# Successive mutations of a minibinder against a Caldivirga COQ10 START domain protein

The target was the coenzyme Q-binding protein COQ10 START domain-containing protein from Caldivirga, or possibly one domain of it.

Target sequence: MIQFTVSKRTSIPKDTLWSLVSRVEDYPKYWHGHREVKVIGSSGGKLLVNIRFAFNGPLNHGTAYVELGNYTVTFNFLKGPFKGTHIIKVKDGELTSEWNIKLNPLLTPMSKWIINHFKQGSEHALERIIKDAELIMKTPSS

Starting minibinder sequence: EESISDVIFDFLSKFLAAFEQGKISKEEYREIARRINAEEGNEEKGLVYLEEEYEKVKRRAKQ

Folding the sequences together gives this model.
């Protein structure tokens, strides 16, 4: 069981952050462990996505349901290298990535390393989102 | 952009694939995974270890 939270403080308004965080198919731009996220359908107010992970071999694909809520995106991973949730929360002054997942049994022998890798990946992803949001605020809108 | 951690993860997935293809045993895969897990926090040492181990796998495949 892997459970952790990564947060970044920021002066970026929540609506600007949300304009990026809500773009589910753009997540590979931020979480490089996701090589592709493709919406393939919807059911019951949730998006069904296929995910190609940065991974070789039989665990390189998965599926998830994604819910978009009040400044919150919830991935519920159903198949793949792990199962469970990743929740991205947007608030004024704060951007948060929360993970609660179980690894596929083939990956458990390296669980300490994977925990650290996912923490680093989330840290970098939040930094990338904030950087892009800063660029949006500096770019004149039409 | 790409970190040492990303390169290490790529190597680990190559070993998993080698195990699934029968090129290394389950015991060999688990030992490699255990060893890299023990090097958590020392990415440079972990990468050197994985590079050396992957060369051994490649040499065995060429016999």
């Amino acid at each position: 069981m892997i459970q952790f939270t990564v947060s970044k403080r920021t002066s970026i308004p929540k609506d600007t952050l949300w304009s990026l965080v809500s773009r589910v198919e753009d997540y590979p731009k931020y979480w490089h462990g996701h090589r592709e996220v493709k919406v393939i359908g919807s059911s019951g107010g949730k998006l069904l996505v296929n995910i190609r992970f940065a991974f070789n071999g039989p665990l390189n694909h998965g599926t998830a349901y994604v819910e978009l809520g009040n400044y919150t995106v919830t991935f519920n991973f159903l198949k793949g290298p792990f199962k469970g949730t990743h929740i991205i929360k947007v608030k004024d002054g704060e951007l948060t990535s929360e993970w609660n997942i179980k690894l596929n049994p083939l990956l458990t022998p390296m669980s300490k390393w994977i925990i650290n890798h996912f923490k680093q990946g989330s840290e970098h992803a939040l930094e990338r989102i904030i950087k892009d949001a800063e660029l949006i605020m500096k770019t004149p809108s039409s | 952009e790409e970190s040492i951690s990303d390169v290490i993860f790529d190597f680990l997935s190559k070993f998993l694939a080698a195990f699934e293809q029968g090129k290394i045993s389950k015991e060999e895969y688990r030992e490699i995974a255990r060893r890299i897990n023990a090097e958590e926090g020392n990415e440079e040492k972990g990468l050197v270890y994985l590079e050396e181990e992957y060369e051994k796998v490649k040499r065995r495949a060429k016999q």

All structures and outcomes described here were computational predictions, and none was measured in a laboratory.

## Round 1: p.Phe9Ile

In the starting design, the initial baseline, Phe9 of the binder's first helix rested against target Phe55 and His117. According to the structural model, p.Phe9Ile left binding essentially unaffected, and it was not retained. Isoleucine kept both partners and also reached target Ile114, suggesting that the aromatic ring was dispensable.

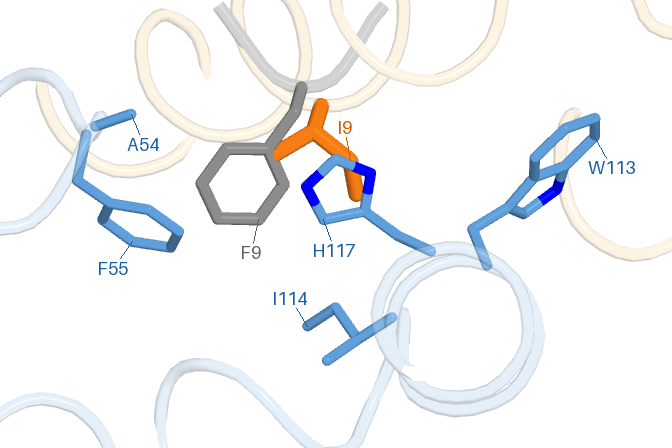
Binder p.Phe9Ile, with the old side chain in gray, the new one in orange, and target residues including Phe55, Ile114 and His117 in blue. In every panel, a dashed line is a polar contact in that particular model; the text counts only contacts that most of the models share.

## Round 2: p.Ser13Gly and p.Glu40Ala

Binder Ser13, in helix 1, lay against target Phe55 and Asn56, hydrogen bonding to the latter's backbone and side chain. Binder Glu40, in the loop after helix 2, contacted target Lys112 and Asn116. The double mutant's predicted engagement with the target intensified greatly, and it became the baseline.

Gly13 only grazed target residues Phe55 to Pro58, while Ala40 met target Lys112 and Trp113. Binder Leu16 gained target Pro58, and binder Glu43 lost its hydrogen bond to target Gln120. Glycine may have let the helix settle closer to the target loop, but neither mutation was tested alone.

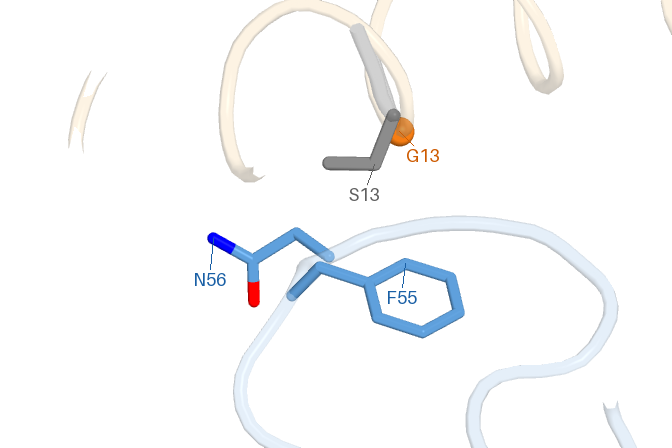
Binder p.Ser13Gly beside target Phe55 and Asn56.

## Round 3: p.Ser3Pro, p.Tyr29Asp and p.Glu43Asn

Binder Ser3, in helix 1, had no stable partner. Binder Tyr29, in helix 2, hydrogen bonded to the backbone of target Leu106, and binder Glu43, in helix 3, to target Trp113. Relative to the baseline, the mutations weakened the predicted association and were discarded.

Pro3 stayed off the target and Asn43 preserved its bond, but Asp29 merely brushed target Pro109, and binder Leu16 lost target Leu59. The likeliest cause was that aspartate lacked tyrosine's reach.

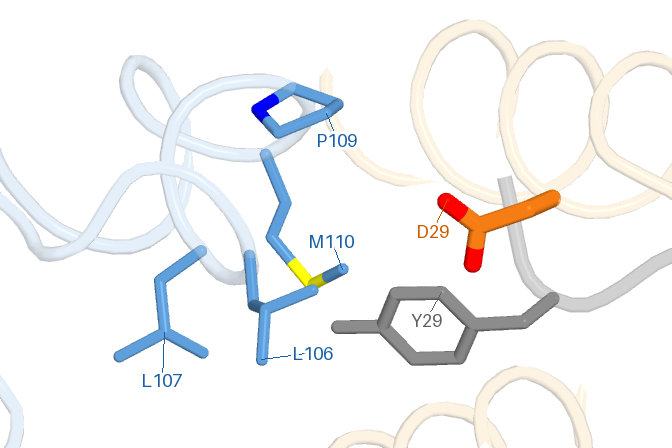
Binder p.Tyr29Asp with target Leu106, Leu107, Pro109 and Met110.

## Round 4: p.Leu12Arg and p.Ile36Phe

Binder Leu12, in helix 1, contacted target Met110 and Trp113, and binder Ile36, in helix 2, leaned on the same tryptophan. With both mutations in place, the binder was predicted to underperform the baseline severely, and neither was kept. No reliable bound arrangement emerged. A charge among nonpolar groups, crowding by phenylalanine, or both could have been responsible.

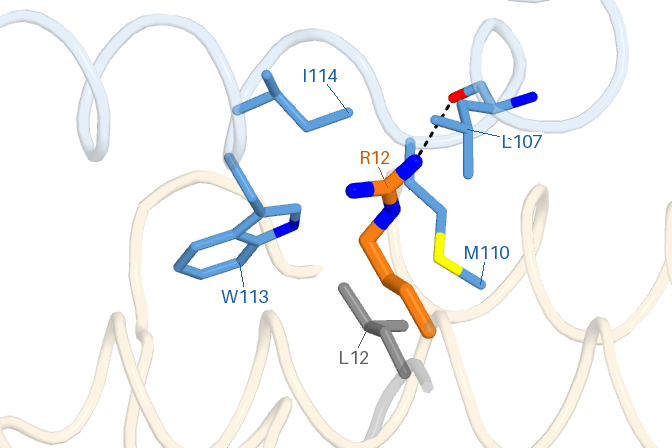
Binder p.Leu12Arg with target Leu107, Met110, Trp113 and Ile114.

## Round 5: p.Phe9Leu

Binder Phe9 now touched target Phe55, Trp113 and His117. The p.Phe9Leu variant was computed to be roughly on par with the baseline and was not adopted. Leucine held the same partners, again implying that this position did not need a ring.

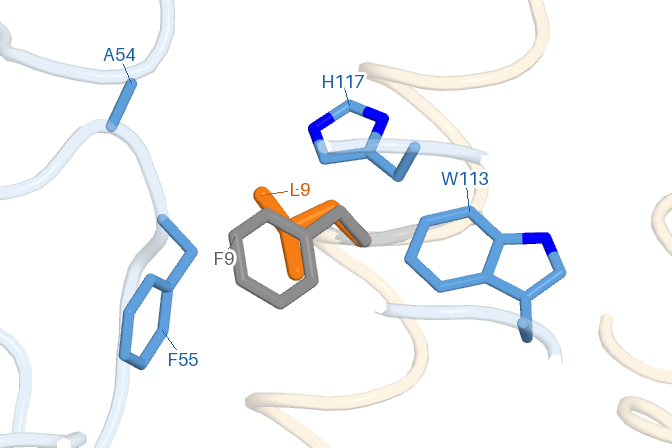
Binder p.Phe9Leu among target Ala54, Phe55, Trp113 and His117.

## Round 6: p.Ile36Leu and p.Ala40Trp

Binder Ile36 and Ala40 both adjoined target Trp113, with Ala40 also touching target Lys112. According to the structural model, the pair of mutations decreased binding, so the baseline stood.

Leu36 stayed against target Trp113 and added a backbone hydrogen bond with it, while Trp40 extended to target Asn116. Although other contacts also formed, hydrogen bonds from binder Asp10 to target Asn56 and from binder Asn37 to the target Trp113 backbone disappeared. The altered shapes may have shifted the binder at the expense of these bonds.

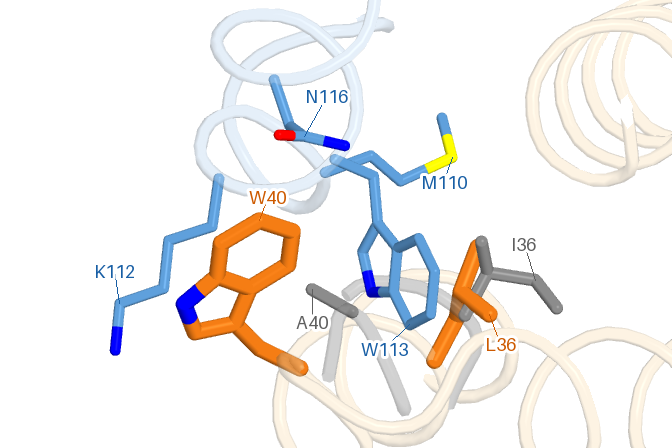
Binder p.Ala40Trp and p.Ile36Leu with target Met110, Lys112, Trp113 and Asn116.

## Round 7: p.Ser3Lys, p.Asp6Val and p.Arg30Lys

In the binder, Ser3 lacked a partner, Asp6 of helix 1 grazed target His117, and Arg30 of helix 2 grazed target Pro109. The variant's modelled engagement faded, and it was set aside.

Neither lysine made a lasting contact, and Val6 lightly touched target Arg35, Ala54 and His117. Binder Glu2 gained a hydrogen bond to target His124 and a salt bridge to target Arg128, so the contacts did not explain the decline.

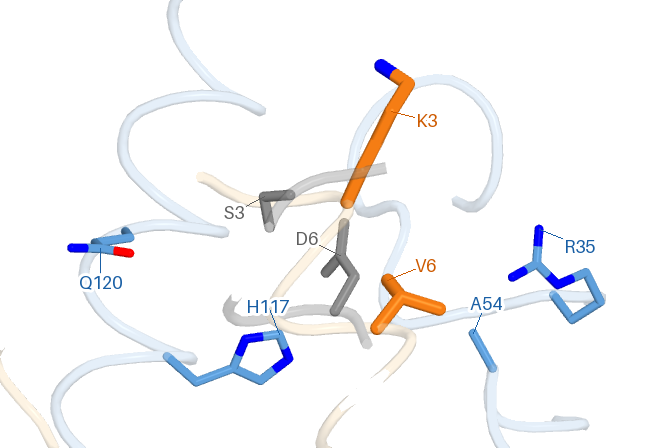
Binder p.Asp6Val and p.Ser3Lys with target Arg35, Ala54, His117 and Gln120.

## Round 8: p.Ile36Leu

Binder Ile36, which lay against target Trp113, was next mutated alone. Relative to the baseline, p.Ile36Leu weakened the predicted association and was dropped. Leucine still touched the tryptophan, leaving no lost contact to blame. Isoleucine branches closer to the backbone and may have fitted the ring better. The tryptophan introduced in round 6 therefore need not have caused that decline.

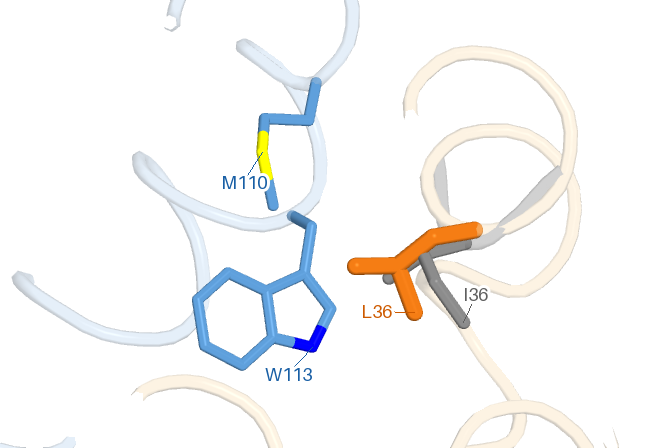
Binder p.Ile36Leu beside target Met110 and Trp113.

## Round 9: p.Gly41Asp

Gly41, in the binder's loop, had no persistent contact with the target. With p.Gly41Asp in place, the binder outperformed the baseline in the prediction and replaced it.

Asp41 formed a salt bridge with target Lys112. Binder Leu12 also gained target Leu107, and binder Ile36 gained target Met110. Pairing a carboxylate with the positive lysine plausibly anchored the loop and drew the nonpolar surfaces together.

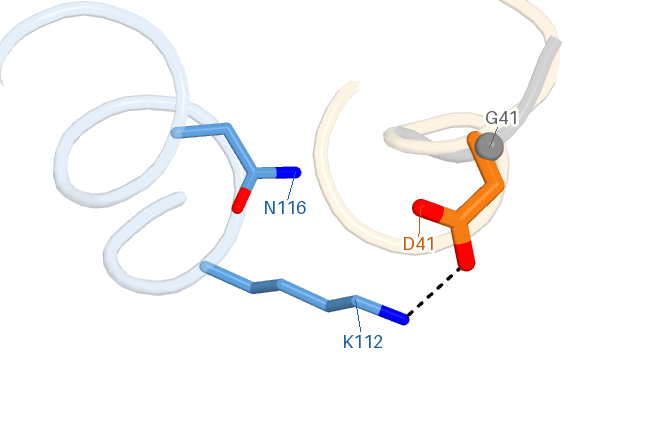
Binder p.Gly41Asp near target Lys112 and Asn116.

## Round 10: p.Asp6Thr and p.Phe19Leu

In binder helix 1, Asp6 skimmed target His117 and Phe19 rested on target Leu106. The double mutant was expected to bind about as well as the baseline, which was retained. Thr6 had no stable partner, Leu19 scarcely reached target Leu106, and binder Glu20 lost target Pro58. These contacts apparently contributed little.

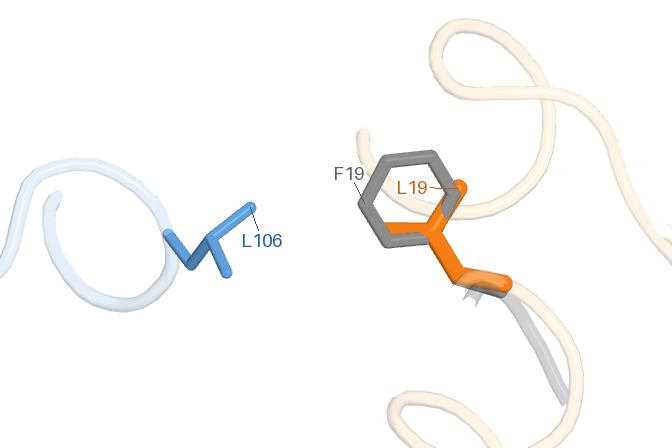
Binder p.Phe19Leu beside target Leu106.

## Round 11: p.Tyr29Glu

Binder Tyr29 lay against target Leu106 and hydrogen bonded to its backbone. According to the structural model, p.Tyr29Glu sharply decreased binding, and it was rejected.

The binder could no longer be placed with confidence. Charged glutamate has neither a ring to cover leucine nor a hydroxyl to donate a hydrogen bond, a deficiency that would also explain the aspartate result in round 3.

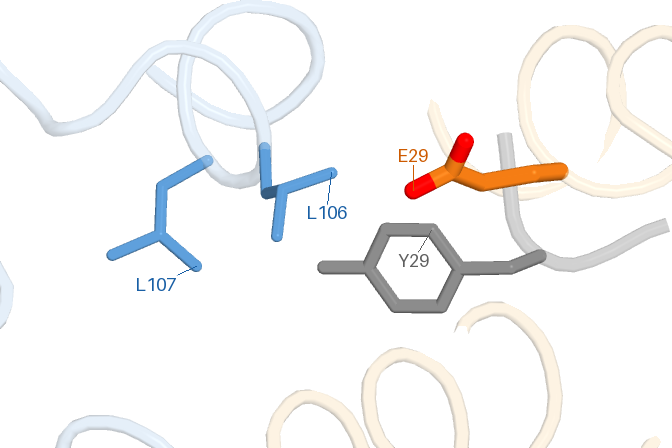
Binder p.Tyr29Glu with target Leu106 and Leu107.

## Round 12: p.Ser5Asp, p.Ala17Met and p.Glu43Trp

In binder helix 1, Ser5 brushed target Trp113, His117 and Gln120, and Ala17 sat against target Pro58. Binder Glu43 hydrogen bonded to target Trp113. The variant's predicted engagement faded markedly, and nothing was carried forward.

Asp5 pressed against target Trp113 and His117, hydrogen bonding to the histidine, and Met17 kept target Pro58, but Trp43 left the interface. That lost bond, a charge beside the target tryptophan, or bulk at binder position 17 could each have contributed.

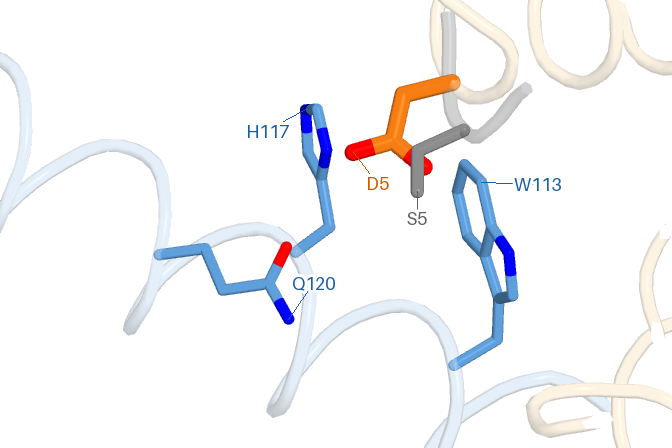
Binder p.Ser5Asp with target Trp113, His117 and Gln120.

## Round 13: p.Ile8Arg

Binder Ile8, in helix 1, abutted target Trp113. Relative to the baseline, p.Ile8Arg weakened the computed association and was not kept.

Arginine still met the tryptophan, as binder Leu12 now did, and binder Ser5 bonded to target His117. However, binder Ala33 lost target Pro109 and Met110, and binder Glu43 lost its bond to target Trp113. Accommodating a long, charged side chain may have tilted the other helices away.

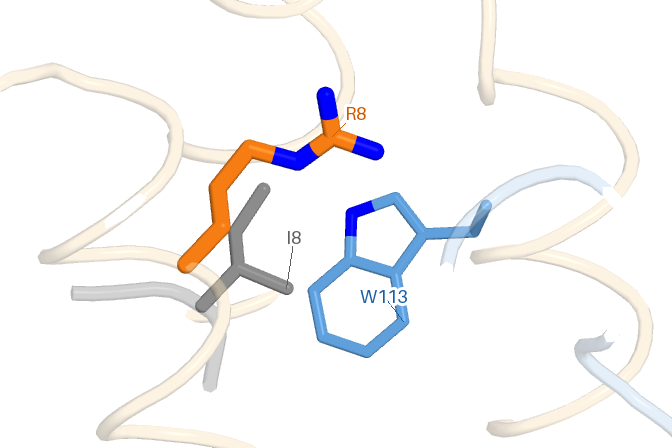
Binder p.Ile8Arg beside target Trp113.

## Round 14: p.Leu16Val, p.Ile36Lys and p.Asp41Asn

In the binder, Leu16 of helix 1 contacted target Pro58 and Leu106, Ile36 contacted target Met110 and Trp113, and Asp41 paired with target Lys112. With these mutations in place, the binder was predicted to fall far short of the baseline, which stood.

Val16 kept its partners, but Lys36 lost target Trp113 and neutral Asn41 lost the salt bridge. Binder Asn37 and Glu43 also lost hydrogen bonds, though helix 1 gained contacts. Disruption around target Lys112 and Trp113 probably outweighed those gains.

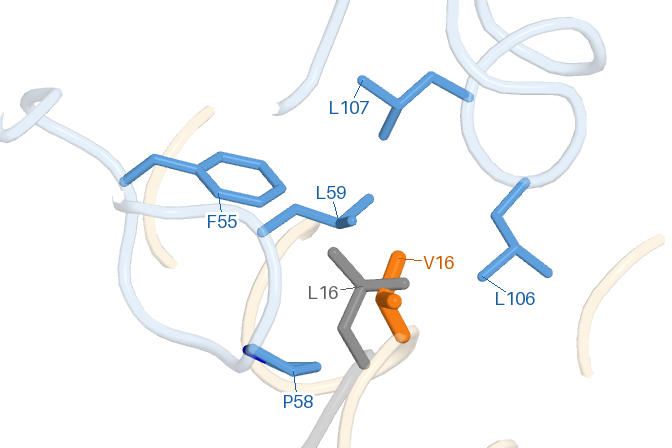
Binder p.Leu16Val with target Phe55, Pro58, Leu59, Leu106 and Leu107.

## Round 15: p.Phe9Ala and p.Glu43Asn

Binder Phe9 lay against target Phe55, Trp113 and His117, while binder Glu43 hydrogen bonded to that tryptophan. The double mutant was predicted to be a better binder and became the baseline.

Ala9 touched the same residues only faintly, and Asn43 kept the bond. Binder Ser5 bonded to target His117, binder Asp10 bonded to the target Asn56 backbone, and binder Leu12 exchanged target Leu107 for Trp113, while binder Ile36 lost target Met110. Less bulk may have let helix 1 approach more closely, although neither mutation was isolated.

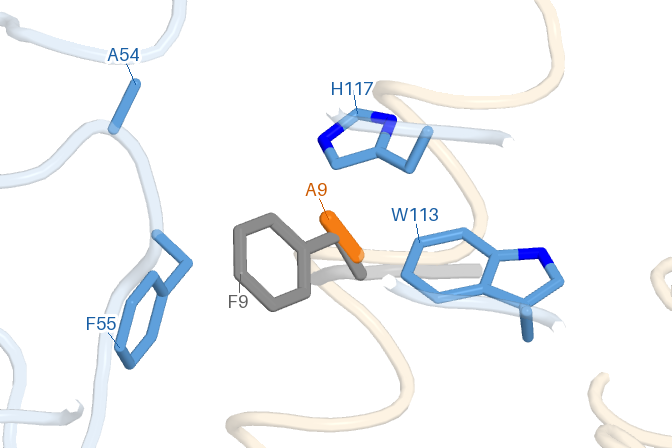
Binder p.Phe9Ala among target Ala54, Phe55, Trp113 and His117.

## Round 16: p.Asp6Gln, p.Lys14Asp and p.Ala17Gly

Along binder helix 1, Asp6 grazed target His117, Lys14 grazed target Asn56, and Ala17 rested on target Pro58. According to the structural model, the mutations increased binding, and all entered the baseline.

Gln6 met target Ala54 and hydrogen bonded to its backbone, while Asp14 contacted and hydrogen bonded to target Asn56. Gly17 hardly reached target Pro58, and binder Phe19 lost target Leu106. The new polar links to the target loop probably helped, but individual contributions remained unresolved.

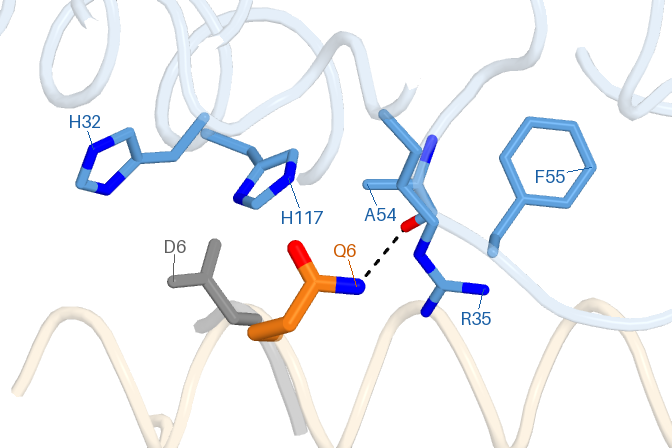
Binder p.Asp6Gln with target His32, Arg35, Ala54, Phe55 and His117.

## Round 17: p.Leu12Met and p.Lys62Ala

Binder Leu12 contacted target Met110 and Trp113, whereas binder Lys62, in helix 3, had no regular partner. The variant's predicted engagement remained about steady, and the baseline was kept. Met12 retained only target Met110, Ala62 stayed off the target, and binder Arg30 gained target Pro109. Another nonpolar residue thus seemed tolerable at position 12.

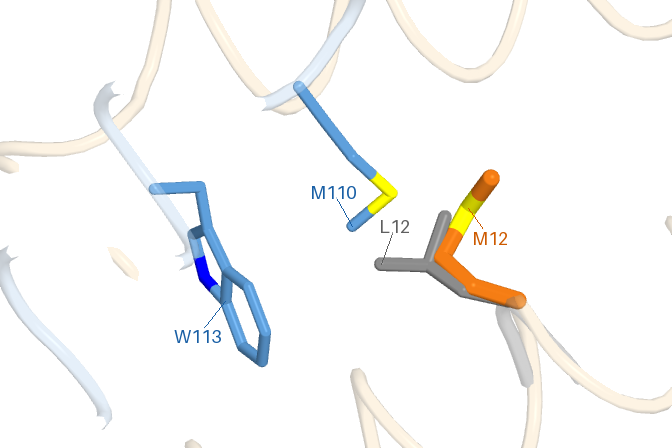
Binder p.Leu12Met beside target Met110 and Trp113.

## The final design and the target's preferences

The best design came from round 16 and was predicted to bind far better than the start, with a confidently modelled interface. It carried p.Asp6Gln, p.Phe9Ala, p.Ser13Gly, p.Lys14Asp, p.Ala17Gly, p.Glu40Ala, p.Gly41Asp and p.Glu43Asn.

Final sequence: EESISQVIADFLGDFLGAFEQGKISKEEYREIARRINAEADNNEKGLVYLEEEYEKVKRRAKQ

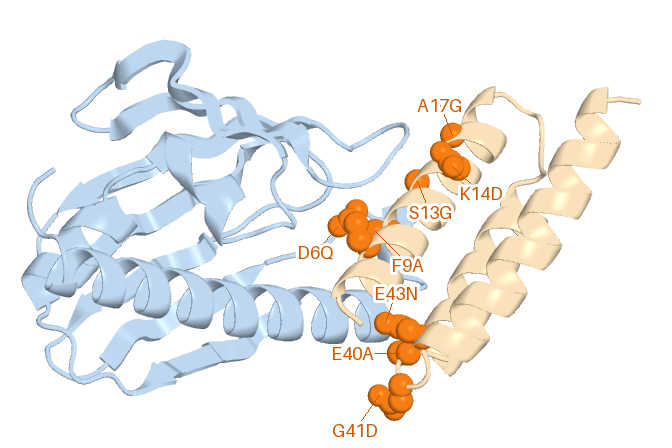
The final complex, with the target in pale blue, the binder in pale orange, and side chains that differ from the start as orange spheres.

The predictions favored a nonpolar center, with binder Ile8, Leu12 and Ile36 around target Trp113, and binder Leu16 against target Pro58, Leu59 and Leu106. Position 12 accepted methionine, whereas position 36 preferred isoleucine even to leucine. Binder Tyr29 supplied both a ring and a hydrogen bond at target Leu106.

Around this center, they favored polar partners: binder Asp41 for target Lys112, and binder Gln6, Asp10 and Asp14 for target Ala54 and Asn56. The final model also linked binder Asn37 to the target backbone from Ser111 to Trp113, and binder Glu2, Ser5 and Asn43 to target Arg128, His117 and Trp113, respectively. Small residues at binder positions 9, 13, 17 and 40 accompanied improvements, though always in combination.

The predictions disfavored acidic replacements for binder Tyr29 and arginine at position 8 and, on the less direct evidence of combined mutations, positive charge at positions 12 and 36. Overall, they favored a binder with aliphatic side chains around the target tryptophan, tyrosine at position 29, an acid at position 41, and little bulk facing the target loop.